The target is the thiosulfate sulfurtransferase GlpE from Gammaproteobacteria.

Target sequence: MSNWTHITADELLPNITEWNIVDIRDGNAFSQGHIPGAFHLTNDNVYDYIHKHDFTTPLVVVCYVGNSSRGAAEVLSNSGFENVYSLDGGMSFWRSAHPNIIEFQDD

Starting minibinder sequence: MEEETREELMRELEMLAKKLIRMQRGGGKVDVAEVREIFRQYNRVAELLDLDPDDYFAAMEEMLQ

Folding the sequences together gives this model.
Amino acid sequence: MSNWTHITADELLPNITEWNIVDIRDGNAFSQGHIPGAFHLTNDNVYDYIHKHDFTTPLVVVCYVGNSSRGAAEVLSNSGFENVYSLDGGMSFWRSAHPNIIEFQDD
Amino acid sequence: MEEETREELMRELEMLAKKLIRMQRGGGKVDVAEVREIFRQYNRVAELLDLDPDDYFAAMEEMLQ
Repeated sequence: MSNWTHITADELLPNITEWNIVDIRDGNAFSQGHIPGAFHLTNDNVYDYIHKHDFTTPLVVVCYVGNSSRGAAEVLSNSGFENVYSLDGGMSFWRSAHPNIIEFQDD
Repeated sequence: MEEETREELMRELEMLAKKLIRMQRGGGKVDVAEVREIFRQYNRVAELLDLDPDDYFAAMEEMLQ
């Protein structure tokens, strides 16, 4: 059953080194700045991601402004992840709230 | 929806997106409550227009490069 929920940037911040973060934006947007440690999740790698990650670790889904990540969170929750979150306001809000906590050029 | 009303909402959506983009590029003090309110307005206007707020934001962000 779907058990994803919303999370704010302030709630996510203390957990960015311990939780898994996936960013579903396009490659150019990801390269130009993402949350430290975020994995660029694409249609090409999502199957491998699901089969290689611990379902018990919290998983946060990030998009541009927090809408598309809700659908992605539902899909990931239905795939077996036990604690899935959608980041409210997406990367846009994160940049406004935490402008100095951004990673670049992470492949 | 009336064409004139849609045009007014489209202009509002554009203005709200530009505000959000400017605030994320400001590199300094940001009133979090203000940003949250602008996001709320942005999402509501996109909904009234039946537009995906992520797709529109992505396009606007690219256009304003």

All structures and binding outcomes here come from computation, not from experimental measurement.

The first mutant is Phe39→Asn, in the binder's second helix, where the phenylalanine ring rests against target Val65, Gly89, Ser92 and Phe93. Computed binding goes up. Asn39 trades those contacts for a hydrogen bond to the backbone of target Val65. Elsewhere, binder Tyr42 settles against that valine and binder Asp54 gains a hydrogen bond to target Ser68, so the smaller side chain may let the binder sit more closely. This becomes the working design.

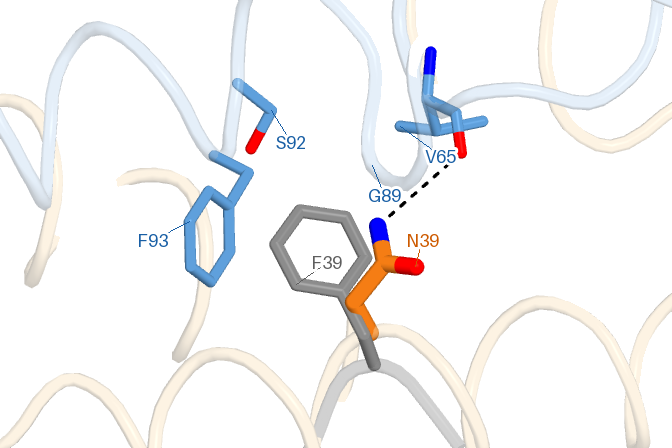
Phe39→Asn beside target Val65, Gly89, Ser92 and Phe93, with the old side chain in gray, the new one in orange and target residues in blue. These views use one predicted model apiece and draw its polar contacts as dashes; the text counts only contacts that most of the models share.

Tyr42→Asp/Ala58→Tyr changes the residue lying on target Val65 and a small one in the third helix that meets target Tyr64. The mutant is a far poorer predicted binder, with no reliable placement on the target, and is dropped. A carboxylate would be a poor cover for valine, and tyrosine may not fit where alanine does. Either could be responsible.

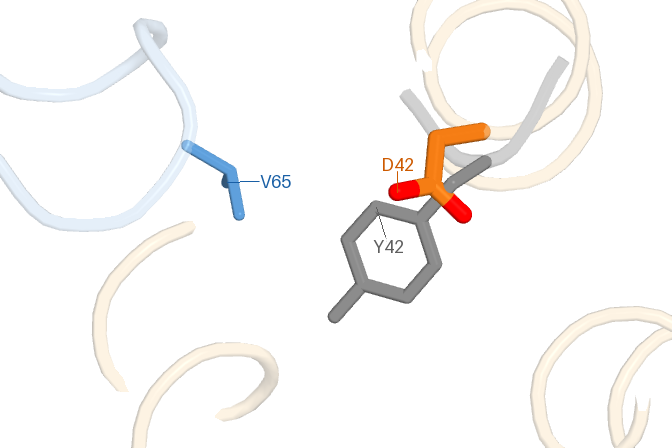
Tyr42→Asp near target Val65, overlaid on the working design's pose.

In Tyr42→Glu/Asp52→His/Asp54→Glu, Tyr42 again starts on target Val65, while the loop residue Asp52 only grazes target Ser68. Asp54 nestles into the target's Cys63–Ser68 segment, hydrogen-bonding to the backbone of Tyr64, Val65, Asn67 and Ser68 and to the Ser68 side chain. The model finds this mutant much less likely to bind and cannot dock it confidently. Glutamate keeps the charge at position 54, but its extra methylene could push the carboxylate out of register. The other edits may also contribute.

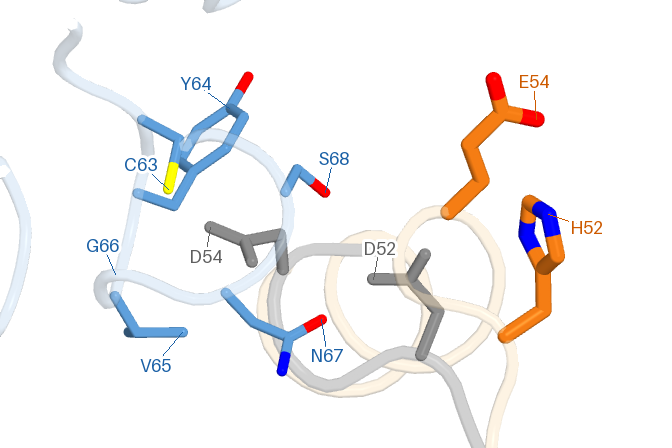
Asp54→Glu and Asp52→His by target Cys63 through Ser68, superposed on the working design's pose.

Leu20→Thr/Arg36→Lys/Asp54→Asn alters that same aspartate, along with a leucine in the first helix that brushes target Ser92 and Ser96 and an arginine leaning on target Phe93. It comes out far behind in the prediction, without a dependable pose. Asparagine is about the size of aspartate but neutral, and swaps an accepting oxygen for a donating NH2. That should suit a cradle of backbone NH groups poorly, though this mutant cannot separate the three edits.

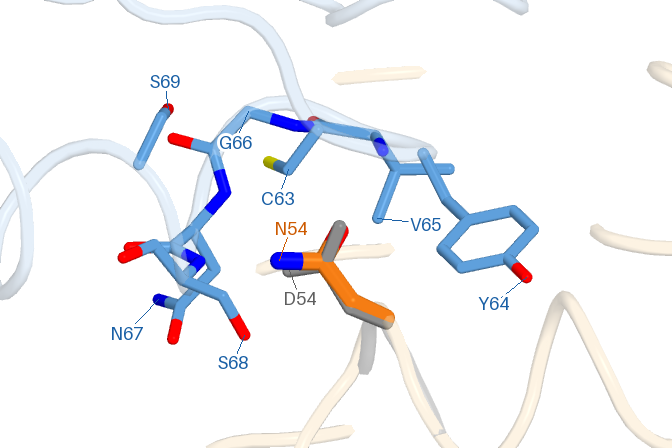
Asp54→Asn with target Cys63 through Ser69, placed on the working design's pose.

Asn39→Thr/Ala58→Leu replaces the asparagine bonded to the backbone of target Val65 and the alanine against target Tyr64. The pair is predicted to be very harmful, and no trustworthy complex emerges. Threonine may be too short to keep the hydrogen bond, or leucine too bulky beside the target's ring. Neither edit is kept.

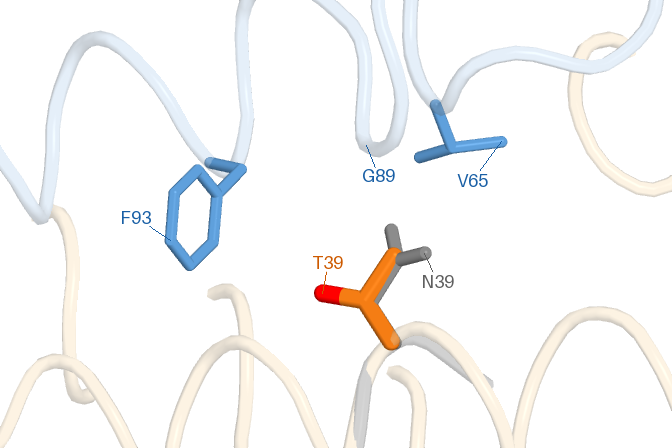
Asn39→Thr among target Val65, Gly89 and Phe93.

Gln24→Glu/Val32→Asn involves the other side of the interface. Gln24, in the first helix, hydrogen-bonds to target Ser92, lies against Arg95 and has a backbone hydrogen bond with Ser96. Val32, in the second helix, touches target Phe93 and Ala97. This mutant is a better predicted binder. Glu24 keeps the glutamine's contacts, packs against Ser92 as well and brings a negative charge near Arg95. Asn32 leaves Ala97 but stays on Phe93 and hydrogen-bonds to target Asp10. Either change could explain the gain, and both join the working design.

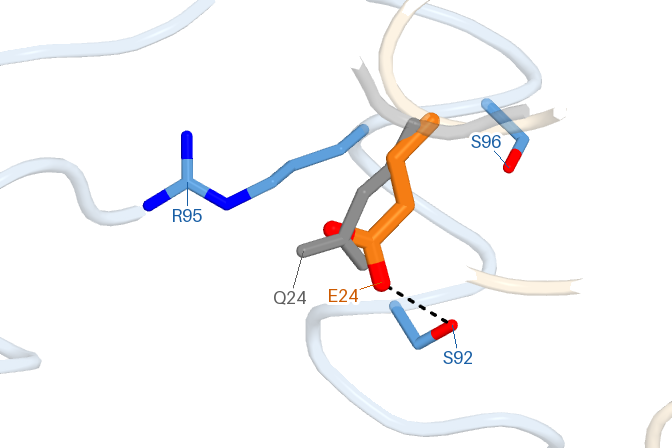
Gln24→Glu with target Ser92, Arg95 and Ser96.

Tyr42→Leu/Gln65→Met swaps the tyrosine on target Val65 and the binder's C-terminal residue, which has only a glancing contact with target Gln32. Computed binding goes down sharply, leaving the binder's position uncertain. Leucine is hydrophobic, so if position 42 is the cause, the reach or flat face of the ring probably matters too. An effect of the terminal methionine cannot be excluded.

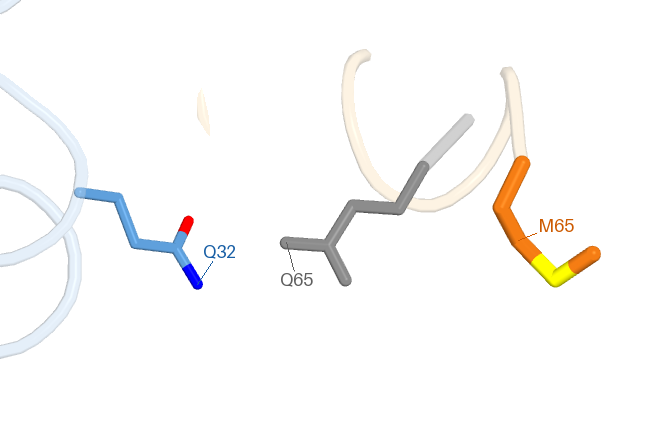
Binder Gln65→Met near target Gln32, overlaid on the working design's pose.

Gln65→Asp changes that terminal residue alone, at its faint contact with target Gln32. The mutant comes out behind in the prediction and is set aside. Aspartate grazes Gln32 much as glutamine does, so the contacts do not explain the loss.

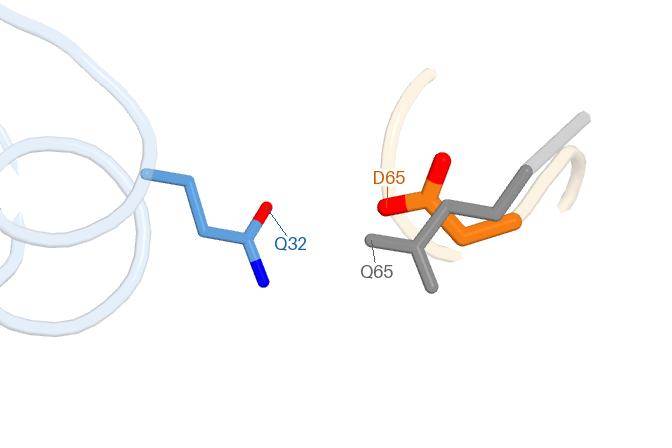
Binder Gln65→Asp next to target Gln32.

In Asn43→Asp/Asp52→Gly/Ala58→Leu, the outgoing Asn43 hydrogen-bonds from the second helix to the backbone of target Val65. Asp52 skims target Ser68, and Ala58 meets target Tyr64. By the model, the mutant is far less likely to bind, and it has no convincing pose. Aspartate cannot donate a hydrogen bond as asparagine can, and glycine may loosen the loop. Ala58 is also enlarged, as in two earlier mutants with steep losses, which suggests limited room there without proving it.

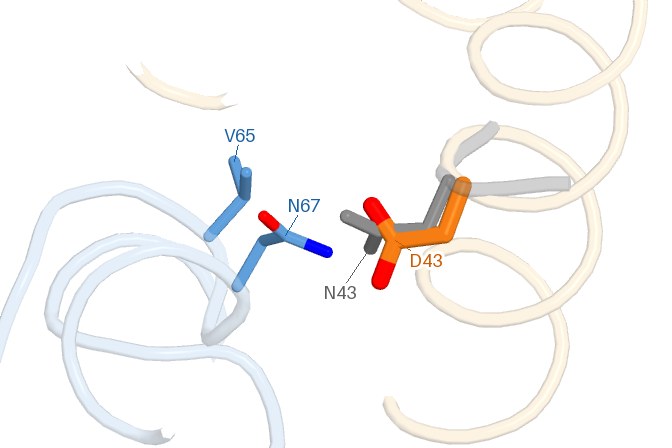
Asn43→Asp by target Val65 and Asn67, superposed on the working design's pose.

Ile21→Val/Met23→Phe/Pro53→Ala combines two edits in the first helix with one at the start of the third. Ile21 has no lasting target contact, Met23 just reaches target Ser96, and Pro53 rests on target Asn67. The result is a much poorer predicted binder that the model cannot place with confidence. Losing the rigid proline next to binder Asp54 is one possible cause, but these light contacts offer no clear explanation.

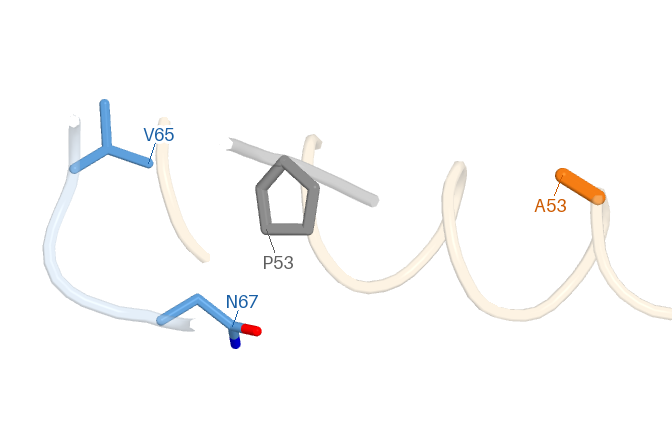
Pro53→Ala near target Val65 and Asn67, placed on the working design's pose.

Asn32→His/Tyr42→Trp/Phe57→Val touches three interface positions. Asn32 hydrogen-bonds to target Asp10 and contacts Phe93, Tyr42 covers target Val65, and Phe57 spans target Tyr64, Val65 and Ser92. Together the edits are predicted to be severely harmful, with no well-defined complex. Valine at position 57 would leave much of the ring's space empty, while tryptophan and histidine could crowd their sites. The loss cannot be assigned to any one of them.

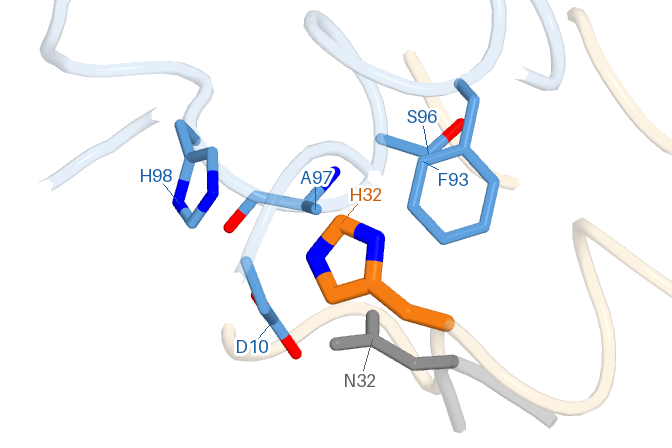
Asn32→His with target Asp10, Phe93, Ser96, Ala97 and His98, overlaid on the working design's pose.

Met23→Phe/Asn39→Leu/Met63→Arg replaces a methionine at the edge of target Ser96, the asparagine bonded to the backbone of target Val65, and a third-helix methionine with no steady target contact. The mutant comes out ahead in the prediction, and all three edits enter the working design. Leu39 packs against target Val65, Gly89 and Phe93, while the hydrogen bonds from binder positions 39 and 43 to Val65 disappear. Phe23 still only brushes Ser96, and Arg63 stays clear of the target. Leucine is thus the likeliest contributor, perhaps covering this nonpolar patch without the bulk of the original ring, although it is not tested alone.

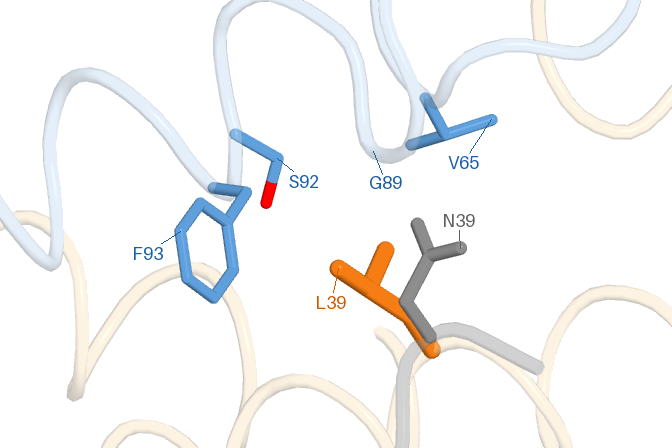
Asn39→Leu among target Val65, Gly89, Ser92 and Phe93.

Leu39→Tyr/Asp54→Thr changes the leucine on that patch and the aspartate held by the target's Cys63–Ser68 segment. Computed binding goes down steeply, and no credible pose remains. Threonine has neither the charge nor the paired oxygens of aspartate. Tyrosine also restores a large ring at position 39, where phenylalanine was improved upon, so both edits are suspects.

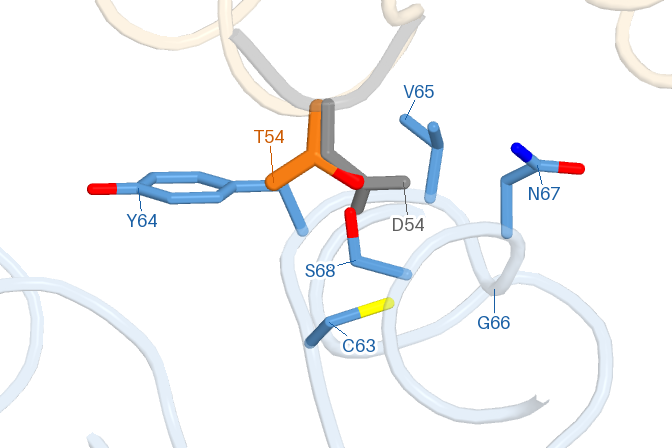
Asp54→Thr beside target Cys63 through Ser68, superposed on the working design's pose.

Leu51→Ile lies in the loop before the third helix, where leucine makes no consistent contact with the target. The edit is predicted to be harmless, with no real gain, and is not adopted. Ile51 also stays off the target. Nearby, binder Pro53 picks up a contact with target Val65, apparently too minor to matter.

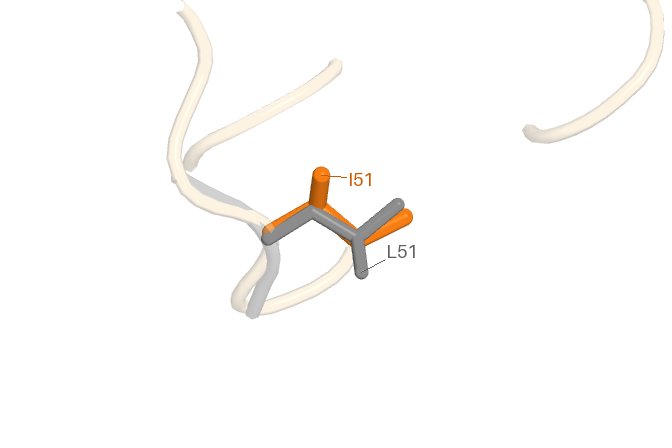
Leu51→Ile, with no target residue close enough to draw.

Asp55→Glu lengthens a third-helix side chain that, unlike its neighbor Asp54, has no stable target contact. Computed binding holds about level, and the working design keeps aspartate. Glu55 finds no partner either, which probably explains why the extra length makes little difference.

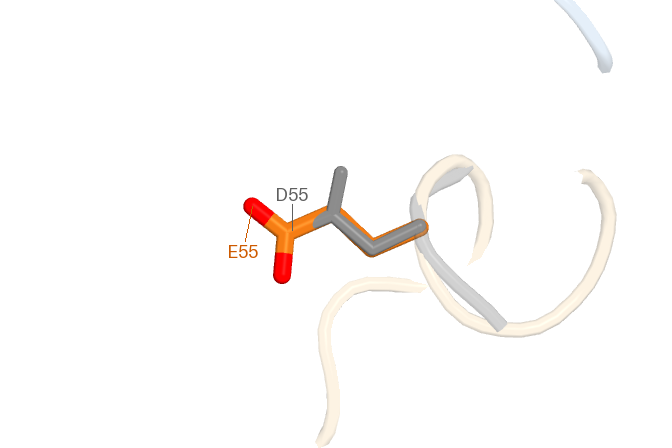
Asp55→Glu, with no target residue near enough to appear.

Arg22→Glu/Gln41→Arg/Glu62→Arg changes a charge in each helix, at positions that have no regular contact with the target. This mutant is less likely to bind, by the model, and is discarded. Arg62 forms a salt bridge with target Asp26, while Glu22 and Arg41 remain out of contact. The contacts do not account for the decline, but they show that a new salt bridge need not mean a better design.

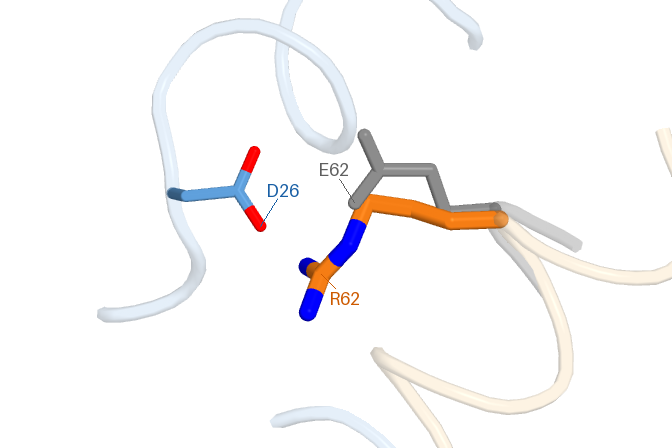
Glu62→Arg with target Asp26.

Pro53→Ala returns as a single edit, removing the proline that lies against target Asn67. The mutant is about as good a predicted binder as the working design, which is left unchanged. Ala53 only skims target Val65 and Asn67, so the proline's packing and rigidity appear dispensable in this setting.

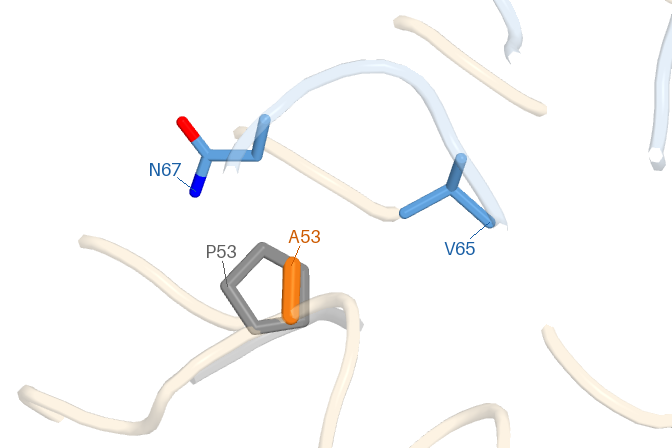
Pro53→Ala beside target Val65 and Asn67.

Ile21→Val is also tried by itself, trimming a first-helix residue with no persistent target contact. It comes out roughly even in the prediction and is not carried forward. Val21 likewise stays away from the target. Each edit of Ile21→Val/Met23→Phe/Pro53→Ala has now been tolerated in another context, so that mutant's large loss may reflect the combination or the earlier background.

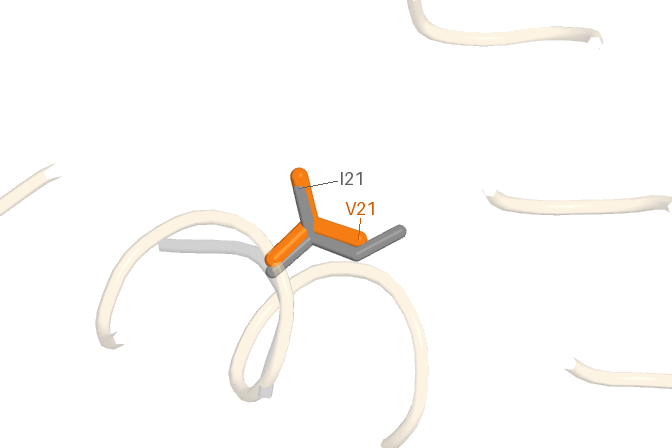
Ile21→Val, with no target residue within drawing range.

Leu20→Tyr enlarges the first-helix residue that lightly touches target Ser92 and Ser96. The edit is predicted to be highly harmful, and the model no longer settles on a pose. Slight contact evidently need not mean spare room: the ring may collide with the target's helix or disturb the binder's own packing. Leucine stays.

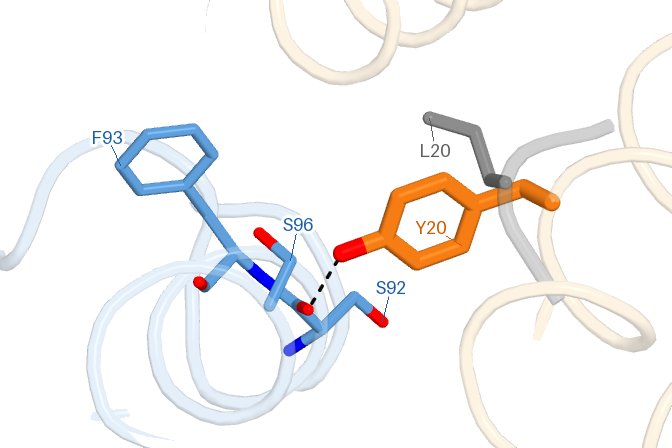
Leu20→Tyr near target Ser92, Phe93 and Ser96.

The best design overall is the working design, which differs from the start by Met23→Phe/Gln24→Glu/Val32→Asn/Phe39→Leu/Met63→Arg. It is a far better predicted binder than the starting sequence, and its modelled interface is confident.

Final sequence: MEEETREELMRELEMLAKKLIRFERGGGKVDNAEVREILRQYNRVAELLDLDPDDYFAAMEERLQ

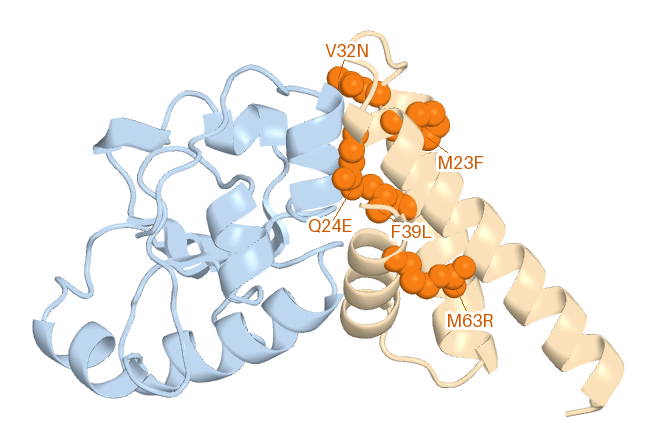
The whole final complex, with the target in pale blue, the binder in pale orange and side chains that differ from the start as orange spheres.

The predictions favor an aspartate at binder position 54, where a short, charged side chain can accept hydrogen bonds from the backbone of the target's Cys63–Ser68 segment. Around it, they favor aromatic Tyr42 and Phe57 on target Val65 and a small Ala58 against target Tyr64. Every mutant that changes one of these four positions loses heavily in the prediction, though always with other edits present. At position 39, both asparagine and leucine appear preferable to phenylalanine, and the best design uses leucine to cover target Val65, Gly89 and Phe93.

Along the target's helix, the favored arrangement has binder Glu24 hydrogen-bonded to Ser92 and, in the final model, salt-bridged to Arg95. Binder Asn32, Val35 and Arg36 lie against target Phe93, and binder Val30 and Val35 against target Ser96. The hydrogen bond from Asn32 to target Asp10 is not seen in the final model, so it seems less dependable.

Conservative edits at binder positions 21, 51 and 55, or alanine at 53, make little predicted difference. The predictions argue against tyrosine at position 20, aspartate at the binder's C-terminus and the tested set of charge changes at 22, 41 and 62. More tentatively, they disfavor added bulk at 58 and any replacement of Asp54, even by glutamate or asparagine.